# Mutating a minibinder against phosphopantetheine adenylyltransferase

The target is phosphopantetheine adenylyltransferase from Candidatus Colimorpha enterica.

Target sequence: MKNALITGSFDPVTVGHTDIIRRAAEIFDSVTVALCHNTEKKYMFTPEQREKLLTLAVSGMKNVKVAVCRGLVADFAAEVGASVIVRGIRNPVDSAYEADMATINRGLGSHPETVFLPSKPEFLHISSSYVRDMIKYRQPLDGIVPEEAAEYLRSLTV

Starting binder: GDEVSEETEKSRKKIAREISKIPRRERRQVRKVIKEIIEEIDPDDEDSMKEAYYYVKRVASSGSPEVFDVLLLFLYFYQNKDSEQVKFMLRLLE

Computed backbone of the complex, before any changes:
């Protein structure tokens, strides 16, 4: 049985994230999507808001669980029994970076394998920071935030 | 419980080995780059970590080849929020 781990700050979750999560959920037996929080970083949304947005975003995926990553990601992967880390790749620089990080991870012992999923072309420009900019400039969020989370997200930004 | 895991010991041995390969005259610059990234780059922001990676590649291109390996190791622990290992690296690079 193969359990995948996907990590991120998800401030907020985007359609790019849910595309990767959905595809991982079709490949692996289960997926844990872990919200990571750095207590010294300013986030646009609170941990509770980000968790709710993420939970709504994946609500239609039966084998996906949302968790909060406490402490180090490596320890958390062991805690949730993750056998694979899944990451999305948007462009060639992302792939070089991710390949180097995966090489170091394997060289440090019994850490999980990393699997990369290419982002769909239509999502290459979509990141949490892109969404946050659209919110700041009061631009439409259609097509960049998961439909399941959109009503709640709009309620936080009015 | 055990305060230093087997994983932590393996990581520290790797860190020490890689840093020992850097000529002493370059350790100050490596330490400076690490501090700059910690100050300016949010490890939770994927685009920011990409910028750090590009910066690290550029810095390493003008130094000893081992500099790149040490800076990559730093980015790994920084991305994974392993502040203990980052502190350990900074101490060894003094």
């Amino acid at each position: 049985m193969k359990n995948a781990l996907i990590t991120g700050s998800f401030d907020p979750v985007t359609v790019g994230h849910t595309d990767i999560i959905r595809r991982a959920a079709e490949i692996f037996d289960s997926v844990t999507v872990a919200l990571c929080h750095n207590t010294e970083k300013k986030y646009m949304f609170t941990p509770e808001q980000r968790e709710k947005l993420l939970t709504l975003a994946v609500s239609g995926m039966k084998n996906v669980k949302v968790a909060v990553c406490r402490g180090l990601v490596a320890d958390f992967a062991a805690e949730v029994g993750a056998s694979v880390i899944v990451r999305g790749i948007r462009n060639p620089v992302d792939s070089a970076y991710e390949a180097d990080m995966a090489t170091i991870n394997r060289g440090l012992g019994s850490h999980p394998e990393t699997v990369f999923l290419p982002s769909k072309p239509e999502f290459l420009h979509i990141s949490s920071s892109y969404v946050r900019d659209m919110i700041k400039y009061r631009q439409p969020l259609d097509g960049i935030v998961p439909e399941e989370a959109a009503e709640y997200l709009r309620s936080l930004t009015v | 419980g055990d305060e230093v895991s087997e994983e932590t010991e393996k990581s520290r041995k790797k860190i020490a080995r890689e840093i020992s390969k850097i000529p002493r005259r370059e350790r100050r610059q490596v330490r400076k780059v690490i501090k700059e990234i910690i100050e300016e780059i949010d490890p939770d922001d994927e685009d920011s970590m990409k910028e750090a990676y590009y910066y690290v590649k550029r810095v390493a291109s003008s130094g000893s080849p081992e500099v790149f390996d040490v800076l990559l190791l730093f980015l790994y622990f920084y991305q994974n929020k392993d502040s203990e290992q980052v502190k350990f690296m900074l101490r060894l690079l003094e």

Every structure and binding outcome here is a computer prediction, not a measurement.

## 1. Lys10Val, Tyr53Met and Tyr76Ser

Binder Lys10 grazes target Leu108, while Tyr53 and Tyr76 lie against the target's Ala96–Leu108 helix, hydrogen-bonding to Asp100 and Asn105 respectively. What happens to binding with these mutations?

It likely drops sharply, and no reliable pose emerges. Removing both rings probably strips away too much contact surface.

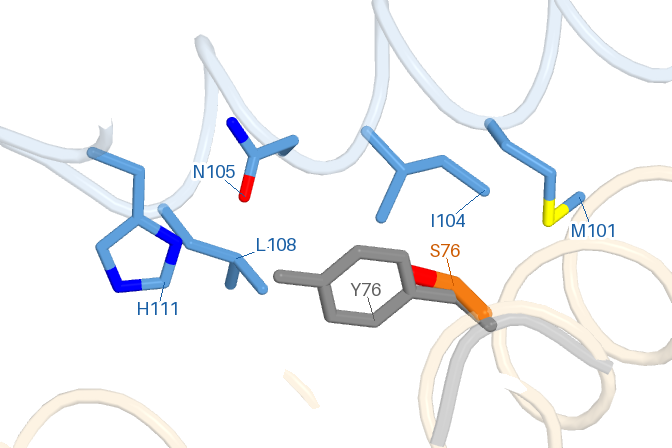
Tyr76Ser overlaid on the parent's pose near target Ile104 and Asn105, with the old side chain gray, the new orange and target residues blue. These views use one predicted model apiece and draw its polar contacts as dashes; only those that persist from model to model count as bonds in the text.

## 2. Lys50Gly, Leu73Glu and Leu75Asp

Binder Lys50 sits near the like-charged target Arg90, and the leucines brush target Ile104 and Met101. How should this candidate compare with the parent?

Binding is likely impaired, with no dependable pose. Acids suit greasy neighbors poorly, and glycine may loosen the binder's third helix.

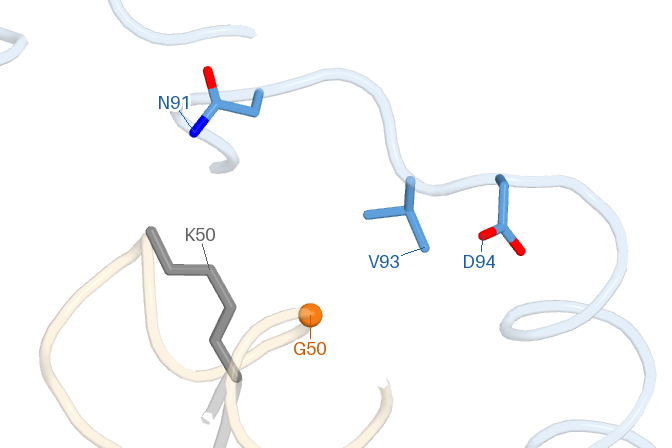
Lys50Gly near target Asn91, Val93 and Asp94.

## 3. Glu7Ser, Tyr53Leu and Tyr76Gln

Binder Glu7 hydrogen-bonds to target His111, and the tyrosines cover target Tyr97 and Ile104. Would this candidate improve our hit?

No, it is a large predicted setback that cannot be docked convincingly. Losing both rings is again a plausible cause.

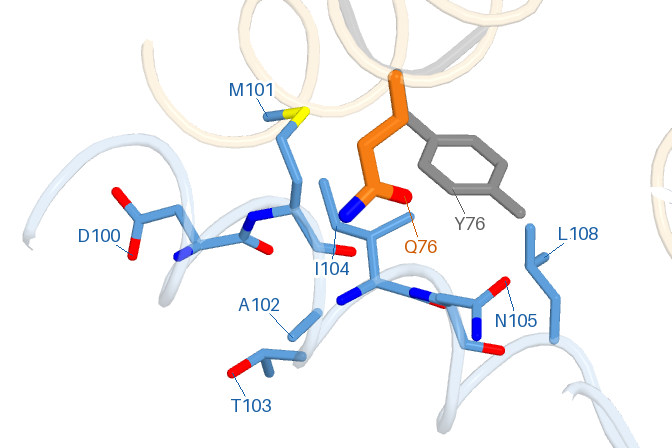
Tyr76Gln overlaid on the parent's pose near target Met101, Ile104 and Asn105.

## 4. Leu72Phe and Tyr76Phe

Binder Leu72 rests on target Asp100, and Tyr76 hydrogen-bonds to target Asn105. Is predicted binding weaker or stronger with two phenylalanines?

Weaker. Both rings touch more target residues, but the Asn105 bond disappears, as does a salt bridge from binder Asp42 to target Lys41. The added packing may not repay those losses.

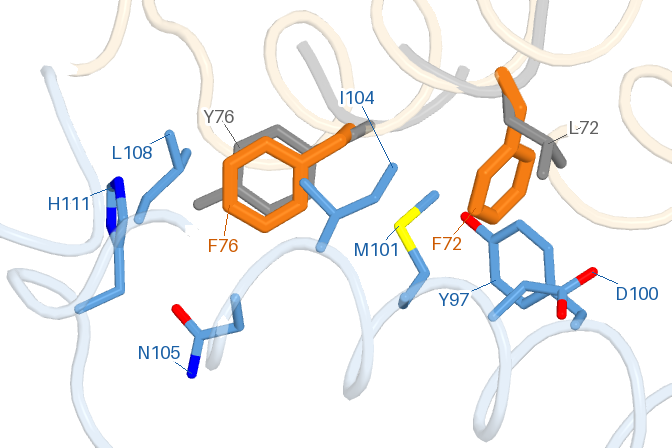
Leu72Phe and Tyr76Phe among target Tyr97, Met101, Ile104 and Asn105.

## 5. Tyr53Trp, Gln79Arg and Arg91Gly

Binder Tyr53 contacts target Ala96, Tyr97 and Asp100, Gln79 hydrogen-bonds to that same Tyr97, and Arg91 has no lasting partner. What does binding do?

It likely stays put, so the parent remains. Trp53 preserves the tyrosine's contacts, hydrogen bond included. Arg79 pairs with target Glu98 but approaches the positive Arg87, effects that may offset each other.

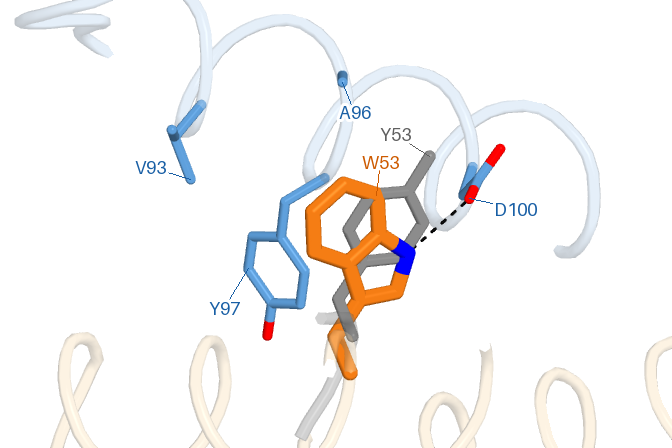
Tyr53Trp against target Ala96, Tyr97 and Asp100.

## 6. Asp47Glu, Phe68Lys and Tyr76Ser

Binder Asp47 forms a salt bridge with target Arg90, Phe68 skims target Asp100, and Tyr76 spans target Met101 to Leu108. What is the expected outcome?

Binding is likely worse than the parent's. Glu47 and Lys68 find no partners. Ser76 still bonds to target Asn105 but packs only against Ile104, suggesting that the hydrogen bond cannot replace nonpolar coverage.

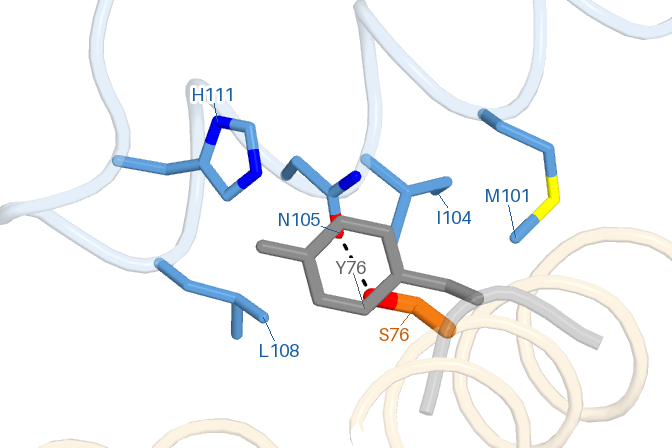
Tyr76Ser near target Met101, Ile104, Asn105 and Leu108.

## 7. Tyr53Ala, Tyr76Leu and Lys81Val

Both binder tyrosines pack and hydrogen-bond along the target helix, while Lys81 just reaches target Cys36. Would this swap give us a better binder?

No, the prediction is a setback, and the pose shifts. Val81 settles on target Cys36–Asn38 and Leu76 retains most of its packing, but Ala53 touches only target Tyr97, which may be the costly change.

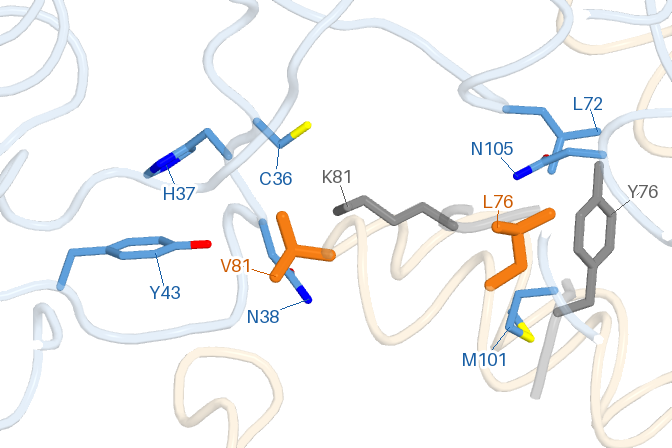
Tyr76Leu and Lys81Val with target Cys36, His37, Asn38 and Met101.

## 8. Tyr53Ile, Asn80Trp and Asp82Tyr

Binder Tyr53 bonds to target Asp100, Asn80 lightly touches target Leu72 and Val73, and Asp82 leans on that same leucine. Should binding weaken or strengthen?

It is predicted to weaken, leaving no trustworthy pose. Isoleucine cannot make the Asp100 bond, and two new rings may crowd the target.

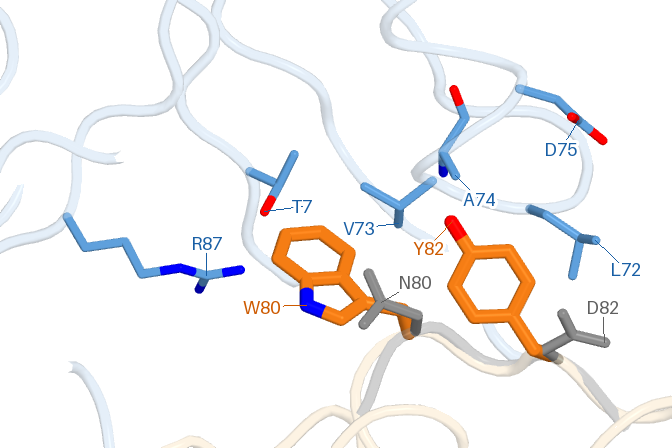
Asn80Trp and Asp82Tyr overlaid on the parent's pose near target Leu72 and Val73.

## 9. Asp44Asn, Asp47Leu and Lys50Gln

Binder Asp44 bonds to target Ser9 and Tyr43, while Asp47 and Lys50 both face target Arg90. What happens when all three charges go?

Binding likely holds level, and the parent stays. Asn44 moves against target Lys41, Leu47 loses contact, and Gln50 bonds to target Asp94. Relieving a repulsion may balance losing a salt bridge.

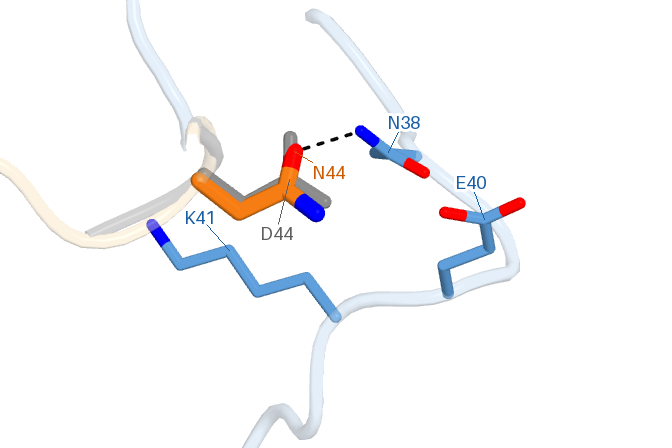
Asp44Asn near target Asn38 and Lys41, with the parent overlaid on the new pose.

## 10. Met49Gln, Phe68Trp and Tyr76Lys

Binder Met49 lies on target Tyr97, Phe68 grazes target Asp100, and Tyr76 covers target Met101, Ile104 and Leu108. How is this candidate expected to fare?

Binding is likely impaired, and the pose is uncertain. Placing a charge on that hydrophobic patch is one plausible reason.

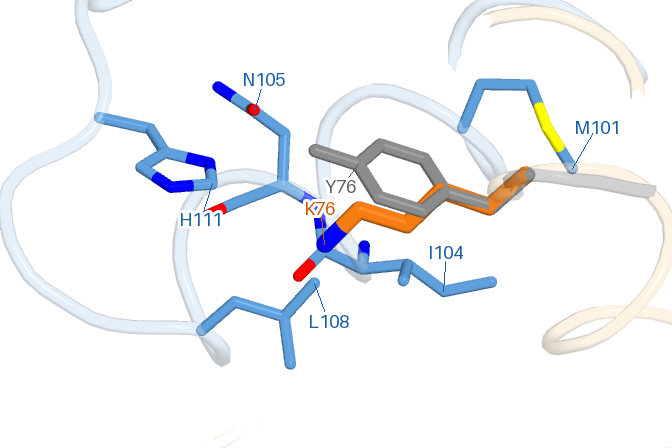
Tyr76Lys overlaid on the parent's pose near target Met101, Ile104 and Leu108.

## 11. Asp2Arg, Ile41Tyr and Gln79Arg

Binder Asp2 and Ile41 make no sustained contact, while Gln79 touches and bonds to target Tyr97. Would adopting these mutations help?

Yes, binding is predicted to improve, and this becomes the parent. Arg2 stays free, and Tyr41's backbone bonds to target Lys41. Arg79 pairs with target Glu98 and lies along Arg87, Tyr97 and Met101. It also appeared in the level candidate 5, so its benefit may depend on its companions.

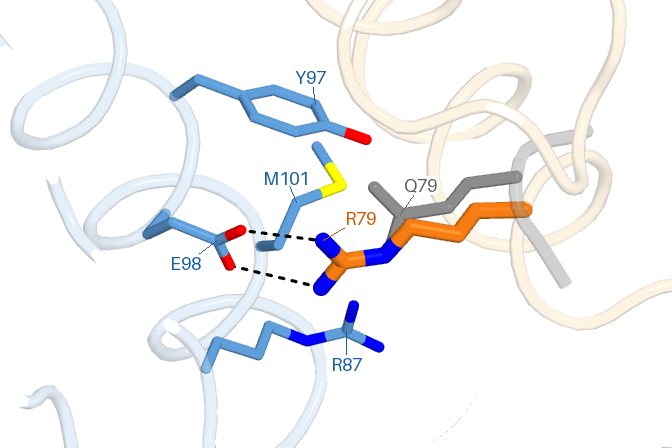
Gln79Arg among target Arg87, Tyr97, Glu98 and Met101.

## 12. Lys10Tyr, Lys14Leu and Leu72Tyr

Both binder lysines now rest on target Leu108, with Lys10 also bonding to the backbone there. Binder Leu72 meets target Asp100. Is modelled binding weaker or stronger?

Much weaker, with no credible pose. Lys10's bonds may matter, or position 72 may dislike rings, as candidate 4 also hints.

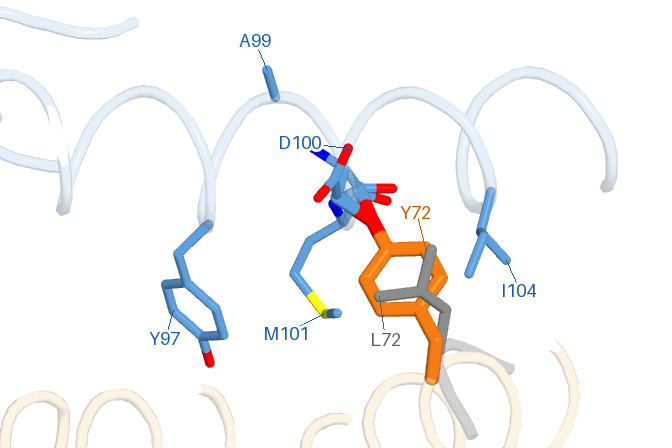
Leu72Tyr near target Tyr97, Asp100, Met101 and Ile104.

## 13. Asp44Phe, Tyr53Trp and Tyr76Val

Binder Asp44 touches target Ser9 and Cys36, Tyr53 bonds to target Asp100, and Tyr76 to target Asn105 and His111. Which way does binding go?

It likely goes up, and all three mutations carry forward. Phe44 spreads across target Gly8, Ser9, Cys36 and His37, keeping the backbone link to Ser9, while Trp53 retains the tyrosine's contacts. Val76 gives up the hydrogen bonds but packs against target Met101 and Ile104, and binder Leu73 now covers Ile104 and Leu108. Position 76 apparently needs no ring in this setting.

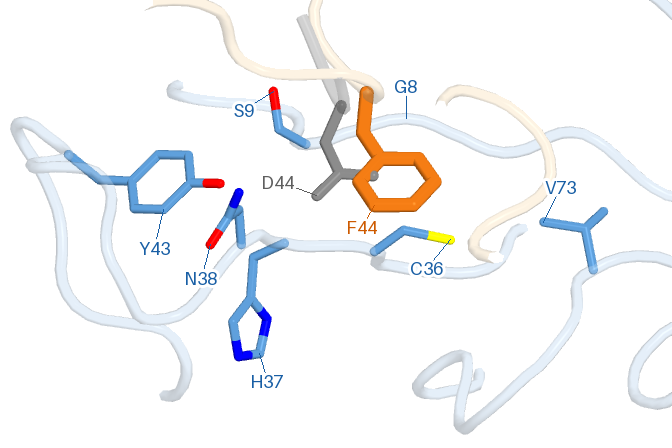
Asp44Phe against target Gly8, Ser9, Cys36 and His37.

## 14. Asp69Thr and Asn80Gln

Binder Asp69 has no regular partner, and Asn80 shares a backbone hydrogen bond with target Val73. What should we expect relative to the parent?

Binding is likely improved, making this the new parent. Thr69 brushes target Ile104. The longer Gln80 keeps the backbone bond and reaches target Asn105, perhaps replacing the bond Tyr76 once supplied.

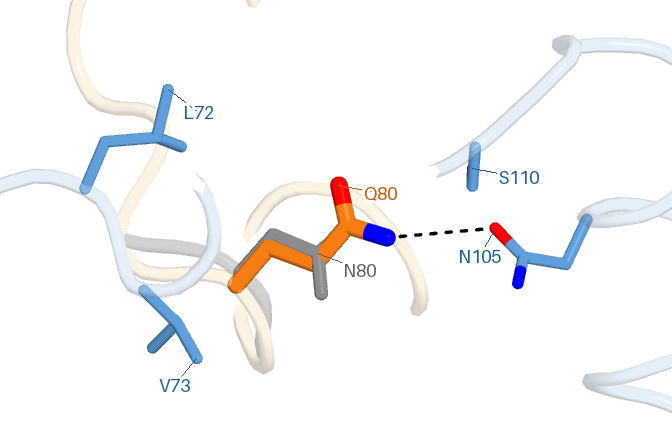
Asn80Gln near target Val73 and Asn105.

## 15. Tyr54Ile and Arg79Tyr

Binder Tyr54 rests on target Val93, while Arg79 engages target Arg87, Tyr97, Glu98 and Met101. Would this pair advance the design?

No, it is an expected setback. Ile54 loses contact, and Tyr79 touches and bonds to target Arg87 alone. Giving up the Glu98 salt bridge and its neighboring contacts probably outweighs the relief from charge repulsion.

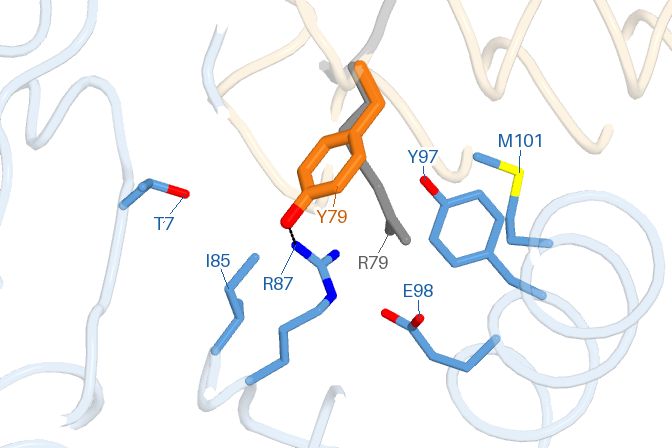
Arg79Tyr among target Arg87, Tyr97, Glu98 and Met101.

## 16. Pro43Ser, Glu46Ala and Phe77His

Binder Pro43 skims target Asn38, Glu46 pairs with target Arg87 near Glu98, and Phe77 sits on target Leu108. Does predicted binding weaken or strengthen?

It weakens greatly. Ser43 bonds to Asn38, but Ala46 loses the salt bridge and His77 hardly reaches Leu108. Hydrogen bonds from binder Phe44, Asp47 and Gln80 also vanish, suggesting a wider loosening.

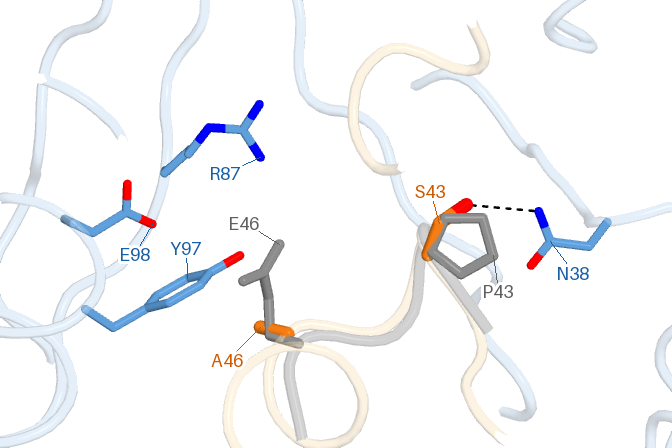
Pro43Ser and Glu46Ala with target Asn38, Arg87 and Glu98.

## 17. Gln29Ala, Tyr54Leu and Leu73Met

Binder Gln29 makes no steady contact, Tyr54 touches target Val93, and Leu73 covers target Ile104 and Leu108. What becomes of binding?

It likely rises, and this candidate becomes the parent. Ala29 and Leu54 stay clear of the target, while Met73 keeps the leucine's partners. Binder Lys50 shifts onto target Val93, and Lys14 bonds to target Gly107's backbone. These contacts do not clearly explain the gain.

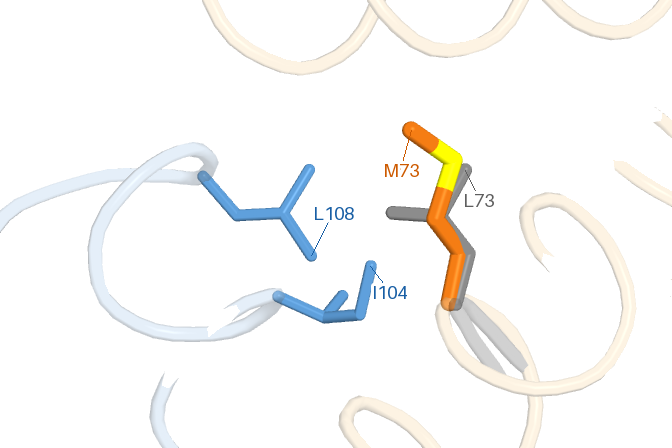
Leu73Met against target Ile104 and Leu108.

## 18. Phe44Asn, Glu46Met and Arg79Lys

Binder Phe44 covers target Gly8, Ser9, Cys36 and His37, Glu46 now lacks a steady partner, and Arg79 bonds to target Tyr97 and Glu98. How should this compare with the parent?

Binding is likely far worse. Met46 gains packing on target Asp94, Tyr97 and Glu98, but Asn44 packs only on Cys36, and Lys79 keeps the salt bridge without the Tyr97 bond. Losing the ring and arginine's broad contact probably outweighs what methionine adds.

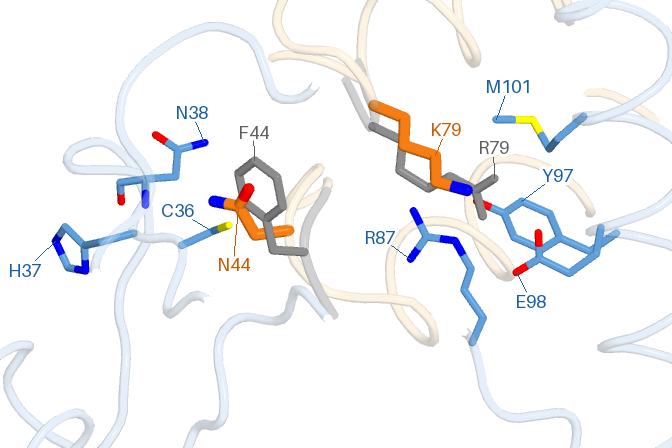
Phe44Asn and Arg79Lys with target Cys36, His37, Tyr97 and Glu98.

## What does this target want from a binder?

The best design is candidate 17, which also inherits the mutations of candidates 11, 13 and 14. It is predicted to bind far better than the starting binder, with a confidently modelled interface.

Final binder: GREVSEETEKSRKKIAREISKIPRRERRAVRKVIKEIIEEYDPFDEDSMKEAWLYVKRVASSGSPEVFTVLLMFLVFYRQKDSEQVKFMLRLLE

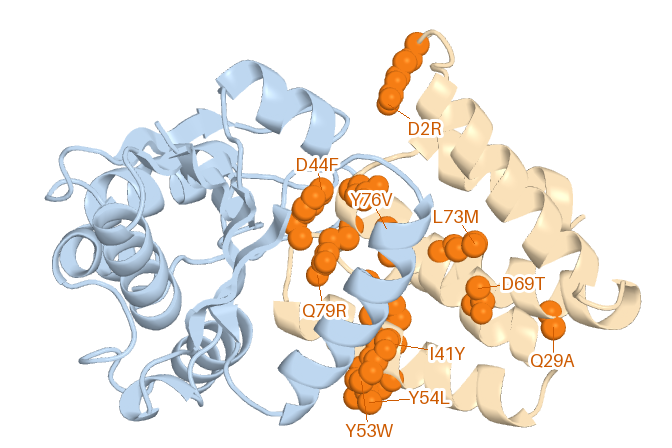
The final complex, with the target pale blue, the binder pale orange and side chains that differ from the start as orange spheres.

No mutation was tried alone, so individual preferences are inferences. The predictions favor nonpolar coverage of target Met101, Ile104 and Leu108, supplied by binder Leu72, Met73, Leu75, Val76 and Phe77. Beside target Tyr97, binder position 53 does best with an aromatic that can hydrogen-bond to Asp100, either tryptophan or tyrosine. Binder Phe44 adds a second anchor around target Ser9 and Cys36.

Around these patches, the predictions favor long polar side chains: binder Arg79 for target Tyr97 and Glu98, and Gln80 for target Asn105. Binder Asp47 pairs with target Arg90 but appears replaceable when Lys50 is neutralized too.

They disfavor aliphatic residues at binder position 53, rings at 72, acids at 73 and 75, serine, glutamine or lysine at 76, and trading away Phe44, Phe77 or Arg79.